Q: The target is an AraC effector-binding domain-containing protein from Floricoccus: MNYKIINIEEQKFLGKSCGRVNTETDFSIFWMKFYEKNKNYDGITYGVSSDFMDDEFTYMICVPLTEEDRVKDFQPIVVDAATYVIFELVGPVNEAIPSAWGFAMKNFDLAESPNLEVYYSGNRMDVNYKMELWIPIKNKSLYI

The starting minibinder is: EVYDFSFGKVEKLKDGRIRVKAFLPDLNFLNISDEELKKIVDKKELKEAKKVLKEIRKKGKVVKKIIKPYGFPIIEFE

Here is the predicted structure of the unmutated complex.
């Protein structure tokens, strides 16, 4: 598994909440609606999961602050500073992301602050699709 | 006290709670059958895993439940 551990300062994005979600939620519906409303958007997107409580969390689609003129109904949001294990993933996201989560659950002491899925342009189901998964961890000194 | 199993990590906390973290998605520690447990647990871990799961089921009260994306649970019982 290809990863690195980085201390990241406070991050600011433009975000739109998809609401509270659980393991039965079809996330592809949120992304379909995003691209339907923002048809010309071809930049980086983020899937941000936060506020973990019970069997739910908040899912938010985000874009860089520089994309204000290219998205509709997005609001400024802040992700607090954190230490991340950052996975550099290749392959269809339905296989790559859960594989990285299993590795992270096994190898790191995870924090409860937001995690980020960093989506680049391209077909997310391609065997060569590249993305990043940012998972917050505790006690970075244990891993340096 | 910490138990490192192939399927997850179980930690007995100072205040008597048990924290469980699964390395497999959608693992339901309260309702897993002995048959399903045998499929995910190394042969030499099975006796201890059954014992720990029995303790978890005895407590039965979930006091914290975090489900990470793709169904990976971190759960605390008391």
């Amino acid at each position: 598994m290809n990863y690195k551990i980085i201390n990241i300062e406070e991050q600011k994005f433009l975000g739109k909440s998809c609401g509270r979600v659980n393991t039965e939620t079809d996330f592809s519906i949120f992304w379909m609606k995003f691209y339907e409303k923002n048809k010309n958007y071809d930049g980086i997107t983020y899937g941000v999961s936060s506020d973990f409580m019970d069997d739910e969390f908040t899912y938010m689609i985000c874009v860089p602050l520089t994309e204000e003129d290219r998205v509709k109904d997005f609001q400024p949001i802040v992700v607090d500073a954190a230490t991340y294990v950052i996975f550099e993933l290749v392959g269809p996201v339905n296989e790559a992301i859960p594989s990285a989560w299993g590795f992270a659950m096994k190898n790191f002491d995870l924090a409860e602050s937001p995690n980020l899925e960093v989506y680049y342009s391209g077909n997310r189901m391609d065997v060569n699709y590249k993305m990043e998964l940012w998972i917050p961890i505790k006690n970075k000194s244990l891993y340096i | 006290e910490v138990y490192d199993f192939s399927f997850g990590k179980v930690e007995k906390l100072k205040d008597g709670r048990i924290r469980v973290k699964a390395f497999l998605p959608d693992l339901n520690f309260l309702n897993i059958s002995d048959e399903e447990l045998k499929k995910i647990v190394d042969k030499k871990e099975l006796k201890e895993a059954k014992k720990v799961l029995k303790e978890i089921r005895k407590k039965g009260k979930v006091v914290k439940k975090i489900i990470k994306p793709y169904g990976f649970p971190i759960i605390e019982f008391e």

A: The structures and binding effects discussed here may be plausible, but all are computed, not measured.

Q: What does K21F do in the binder's third strand?

A: It gives a poorer predicted binder. Binder Lys21 rests against target Met105 and hydrogen-bonds to the backbone of Met105 and Phe108. Phenylalanine cannot donate those bonds, which may be why the variant has no reliable placement on the target.

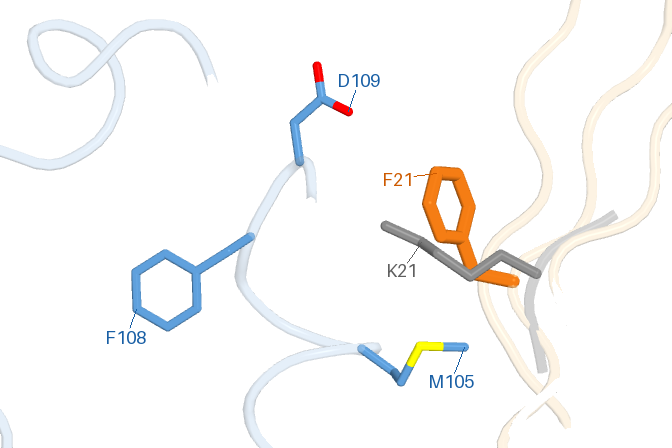
K21F near target Met105, Phe108 and Asp109, with the old side chain gray, the new one orange and target residues blue. Here and below, any dashes link polar atoms that lie close in one sampled model; only those that persist from model to model count as bonds in the text.

Q: And K65R, in the fourth strand?

A: Predicted affinity is lower. Binder Lys65 lies against target Asp55, while arginine forms a salt bridge with it and a main-chain hydrogen bond with Asp54. These look favorable, so the contacts do not explain the loss.

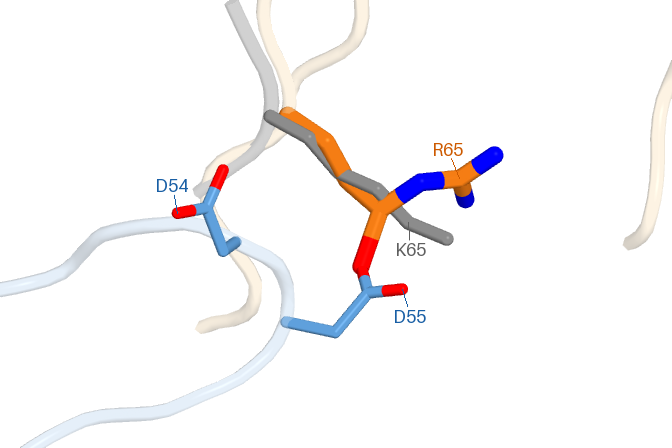
K65R beside target Asp54 and Asp55.

Q: What about K21M?

A: The modelled interface deteriorates. Methionine keeps the contact with target Met105 but loses the backbone hydrogen bonds, although binder Lys9 gains one to the backbone of target Lys106. Together with K21F, this suggests that position 21 needs lysine's amino group as well as its hydrocarbon stem.

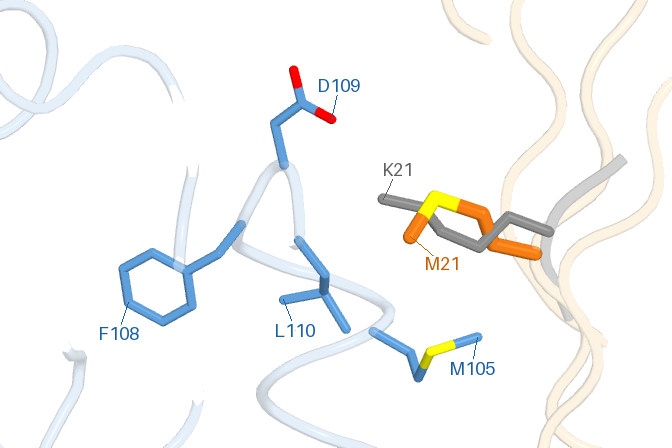
K21M with target Met105, Phe108, Asp109 and Leu110.

Q: How does F23Y/P69D/P73L fare?

A: It is expected to be a much weaker binder, and its pose is uncertain. In the template, binder Phe23 leans on target Met105 and Lys106, Pro69 sits against Phe52, Phe57 and Trp101, and Pro73 only grazes Met105. Putting aspartate's charge among aromatic rings could be costly, but the substitutions cannot be judged separately.

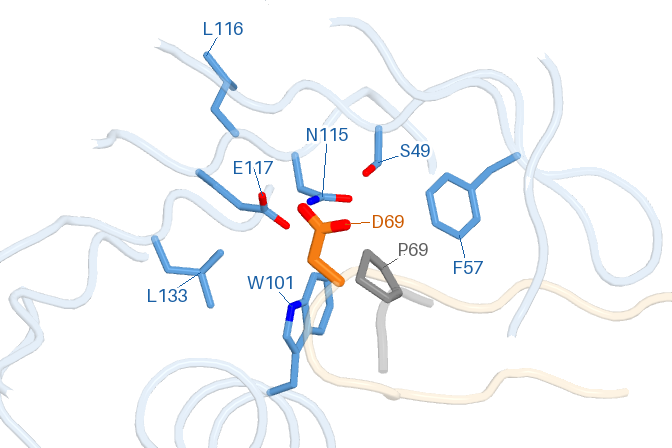
P69D, with the variant laid onto the earlier design's pose, near target Phe57, Trp101 and Glu117.

Q: What happens with D26N, in a binder loop?

A: This is a better predicted binder and becomes the template. Both side chains merely brush target Thr23, and binder Lys65 loses its packing against target Asp55. Removing a negative charge may suit a target with acidic residues at the site, but no new contact accounts for the gain.

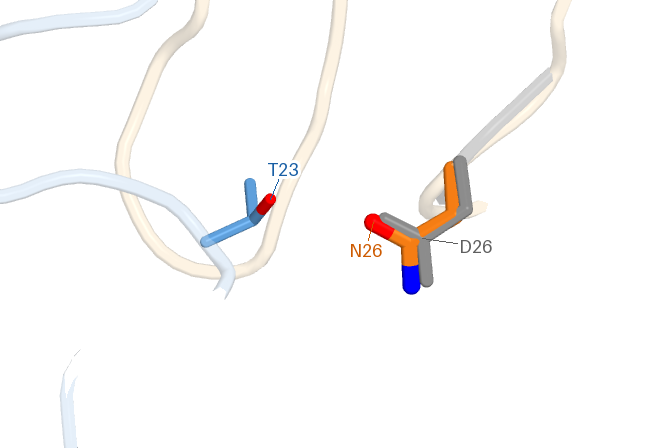
D26N near target Thr23.

Q: And P73T, in the fifth strand?

A: The modelled interface improves, so P73T is carried forward. Like proline, threonine has little contact with target Met105. Binder Lys65 shifts from target Asp54 back to Asp55, and binder Pro69 loses touch with target Phe52. The benefit may be internal, since threonine suits a strand and restores the backbone NH that proline lacks.

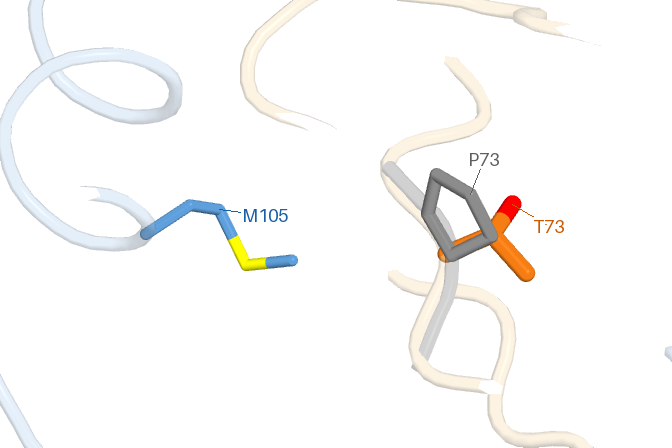
P73T near target Met105.

Q: What does I67V do?

A: Predicted affinity is far lower. Binder Ile67, in the fourth strand, lies against target Thr23 and Asp55, and with valine the complex has no dependable pose. The lost methyl group may matter in this template, though that is a thin explanation for so large a drop.

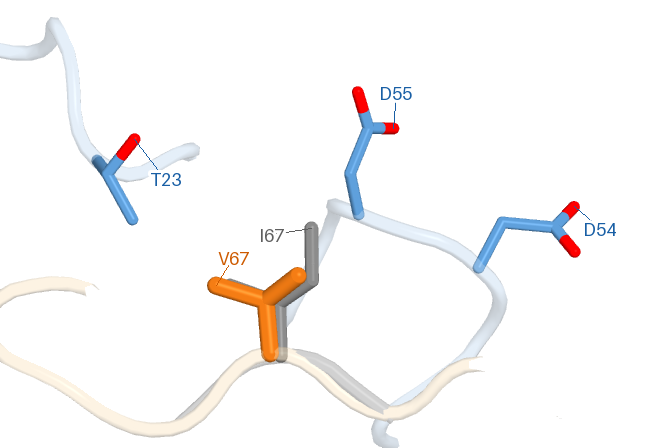
I67V with target Thr23, Asp54 and Asp55.

Q: How about K9R, in the second strand?

A: The variant is about level by the score, and the template stays. Binder Lys9 has no persistent target contact here, whereas arginine hydrogen-bonds to the backbone of target Lys106. An added bond need not bring a net gain, perhaps because fixing a flexible, hydrated side chain has its own cost.

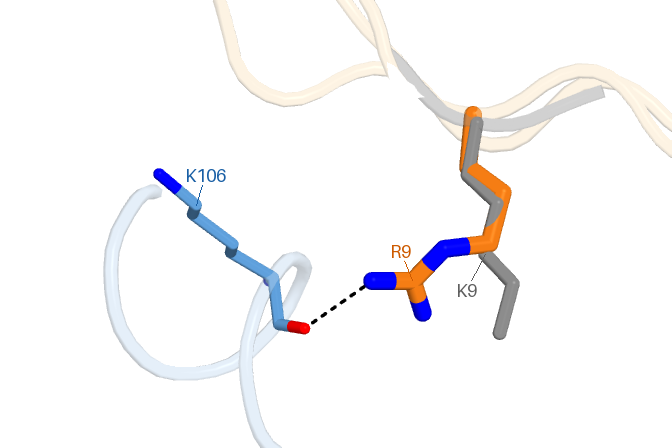
K9R beside target Lys106.

Q: What comes of F23Y/K64R/I66F?

A: It is a far poorer predicted binder, with no trustworthy pose. In the template, binder Phe23 contacts target Met105 and Lys106, Lys64 forms a salt bridge with Glu112, and Ile66 touches Phe52. Each replacement is larger, so crowding is possible. F23Y has now appeared twice in a steep decline, but never alone.

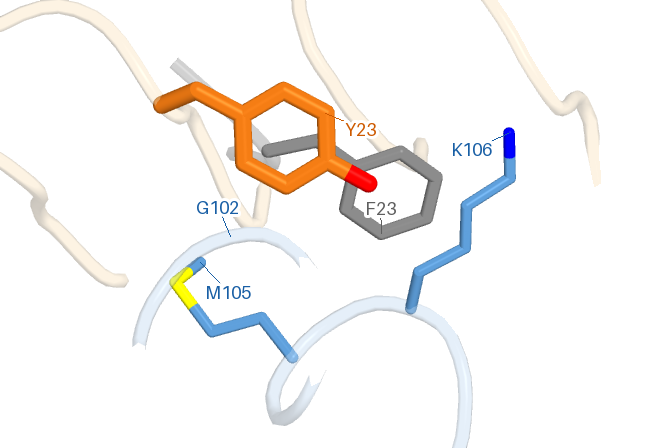
F23Y with target Gly102, Met105 and Lys106.

Q: And A22S/I67V/K68L?

A: This is expected to be a stronger binder, and it becomes the template. Binder Leu68 keeps lysine's packing on target Phe52 and Trp101 but gives up a hydrogen bond to the backbone of Ala111. Val67 retains target Asp55 and loses Thr23, while Ser22, like alanine, only skims Met105. Elsewhere, binder Lys9 bonds to the backbone of target Lys106, Arg19 forms a salt bridge with Asp109, and Lys64 settles against Glu112.

Uncharged leucine plausibly suits its aromatic neighbors, though no variant isolates it. Since I67V alone lowers predicted affinity sharply, its effect evidently depends on the accompanying substitutions.

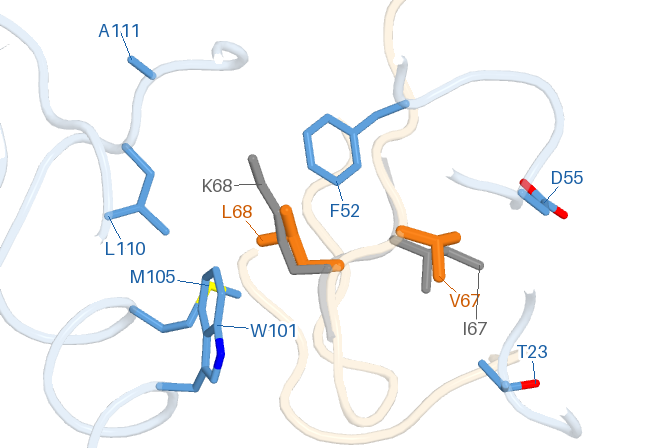
K68L and I67V with target Thr23, Phe52, Asp55 and Trp101.

Q: What does T73Q do?

A: It is inferior by the score. Glutamine, like threonine, hardly reaches target Met105. Binder Leu68 gains contact with Met105, but the newly acquired contacts of binder Lys9, Arg19 and Lys64 disappear. The effect seems indirect: branched threonine may hold the strand in shape better than flexible glutamine.

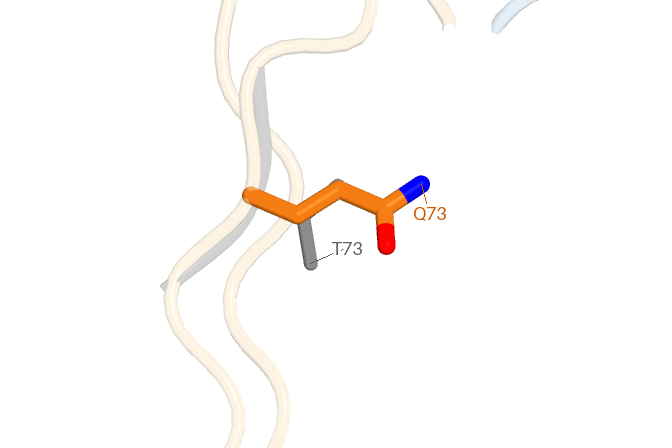
T73Q, with no target residue close enough to be drawn.

Q: What about I66Y?

A: The result is a poorer predicted binder. Tyrosine touches target Phe52 and Glu112 just as isoleucine does, while neighboring binder Lys65 loses its packing on target Asp55. The ring finds no new partner, and its bulk may nudge the fourth strand out of place.

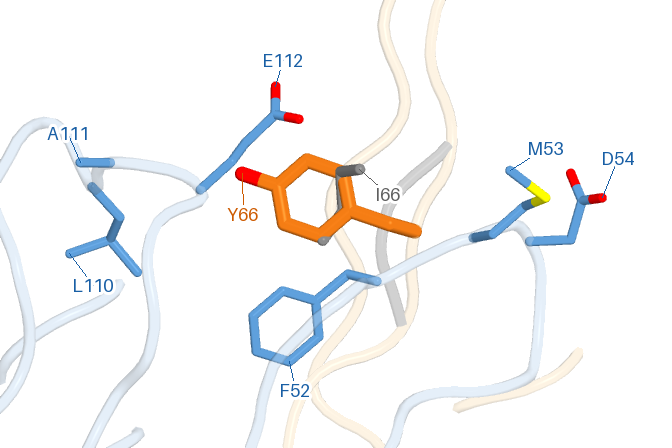
I66Y with target Phe52, Asp54 and Glu112.

Q: How does R19P/F23M/K65S/F72W turn out?

A: The modelled interface deteriorates severely, leaving the binder's position unresolved. The substitutions remove the groups that let binder Arg19 and Lys65 pair with target Asp109 and Asp55, along with the Phe23 ring beside Met105 and Lys106. They also enlarge binder Phe72, which lies against target Pro98, Trp101, Gly102 and Met105. Tryptophan might not fit there, and proline might disrupt the third strand, but no single cause can be picked out.

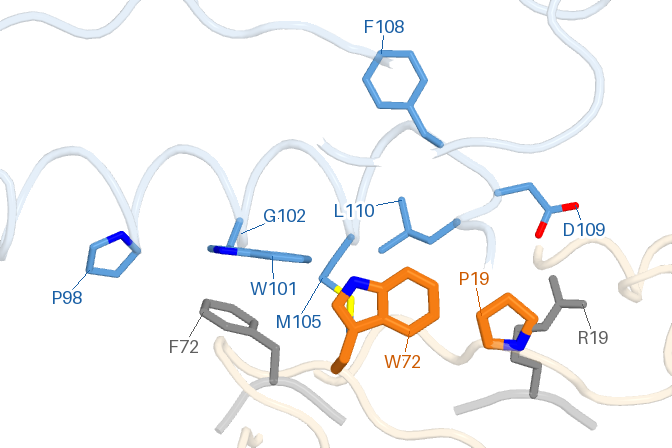
F72W and R19P, with the variant laid onto the earlier design's pose, near target Trp101, Gly102, Met105 and Asp109.

Q: And K9Y/V67R/P69M?

A: Predicted affinity falls a long way, and no convincing pose emerges. In the template, binder Lys9 bonds to the backbone of target Lys106, Val67 touches Asp55, and Pro69 nestles against Phe57 and Trp101. Longer side chains at 67 and 69 could disturb that fit, although Y9's contribution cannot be separated from theirs.

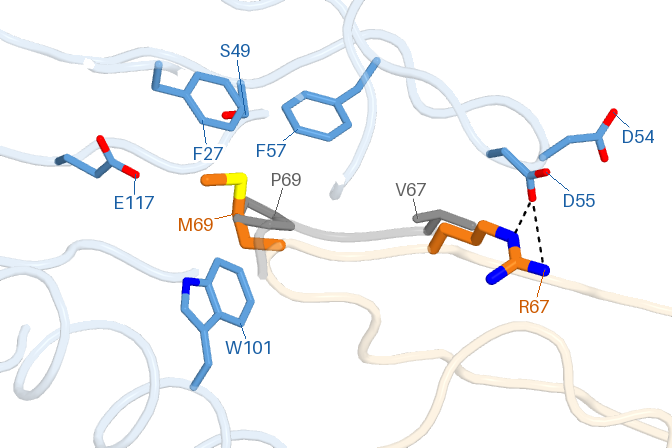
V67R and P69M with target Asp54, Asp55, Phe57 and Trp101.

Q: What happens with K9R/L24I/N31K/K59L?

A: It is superior by the score, and all four are carried forward. Binder Arg9 keeps the bond to the backbone of target Lys106 but not lysine's packing there. Loop positions 24 and 31 and helix position 59 of the binder have no lasting target contact before or after. Binder Leu68 gains target Met105, while Ile74 loses target Leu110. K9R alone was neutral in an earlier template, so the other substitutions may help through the binder's fold, but the contacts leave this open.

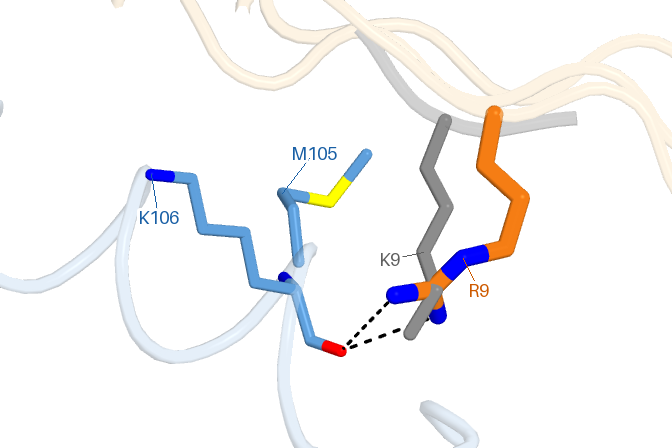
K9R with target Met105 and Lys106.

Q: What does R9E do?

A: It is expected to be a much weaker binder. Glutamate cannot donate arginine's hydrogen bond to the backbone of target Lys106 and finds no stable contact, and binder Lys64 loses its packing on target Glu112. Earlier templates manage without that bond, so the charge reversal probably matters too: a carboxylate is a poor neighbor for backbone carbonyl oxygens.

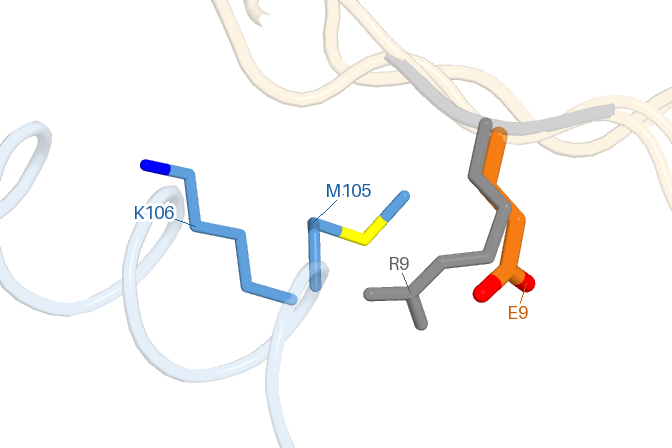
R9E with target Met105 and Lys106.

Q: Which design is best overall?

A: The template carrying K9R/A22S/L24I/D26N/N31K/K59L/I67V/K68L/P73T is a far better predicted binder than the start, and its interface is modelled with confidence.

Its sequence is: EVYDFSFGRVEKLKDGRIRVKSFIPNLNFLKISDEELKKIVDKKELKEAKKVLKEIRKLGKVVKKIVLPYGFTIIEFE

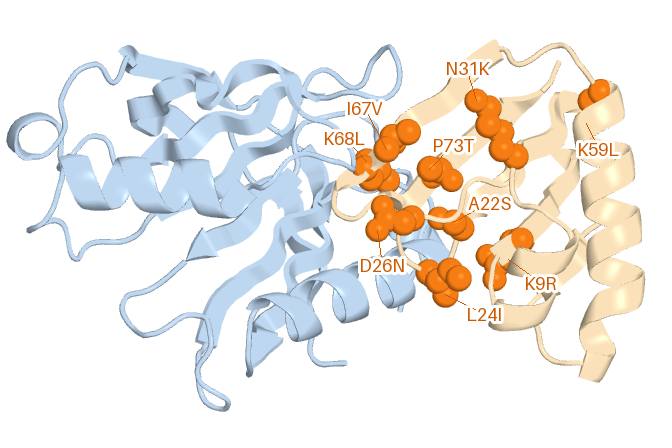
The whole final complex, with the target pale blue, the binder pale orange and side chains that differ from the start as orange spheres.

Q: What does this target want from a binder?

A: The predictions favor nonpolar cover for the target helix from Ile97 to Lys106 and for nearby Phe52 and Phe57. Binder Phe23, Tyr70, Phe72 and Ile74 lie on the helix, while compact Ile66, Leu68 and Pro69 meet the aromatic rings, with Val67 alongside on target Asp55. Tyr70 and Ile74 are never varied, and Phe23, Pro69 and Phe72 change only in combinations, so their exact requirements are uncertain.

Around this patch, the predictions favor positive side chains. Binder Lys21 and either arginine or lysine at 9 donate hydrogen bonds to the target backbone at Met105, Lys106 and Phe108. Binder Arg19, Lys64 and Lys65 pair with target Asp109, Glu112 and Asp55, respectively. At the binder's margins, asparagine is preferred to aspartate at 26, and threonine to proline or glutamine at 73.

The predictions argue against a purely nonpolar side chain at 21, an acid at 9, arginine at 65, tyrosine at 66, and shortening Ile67 without the accompanying changes at 22 and 68.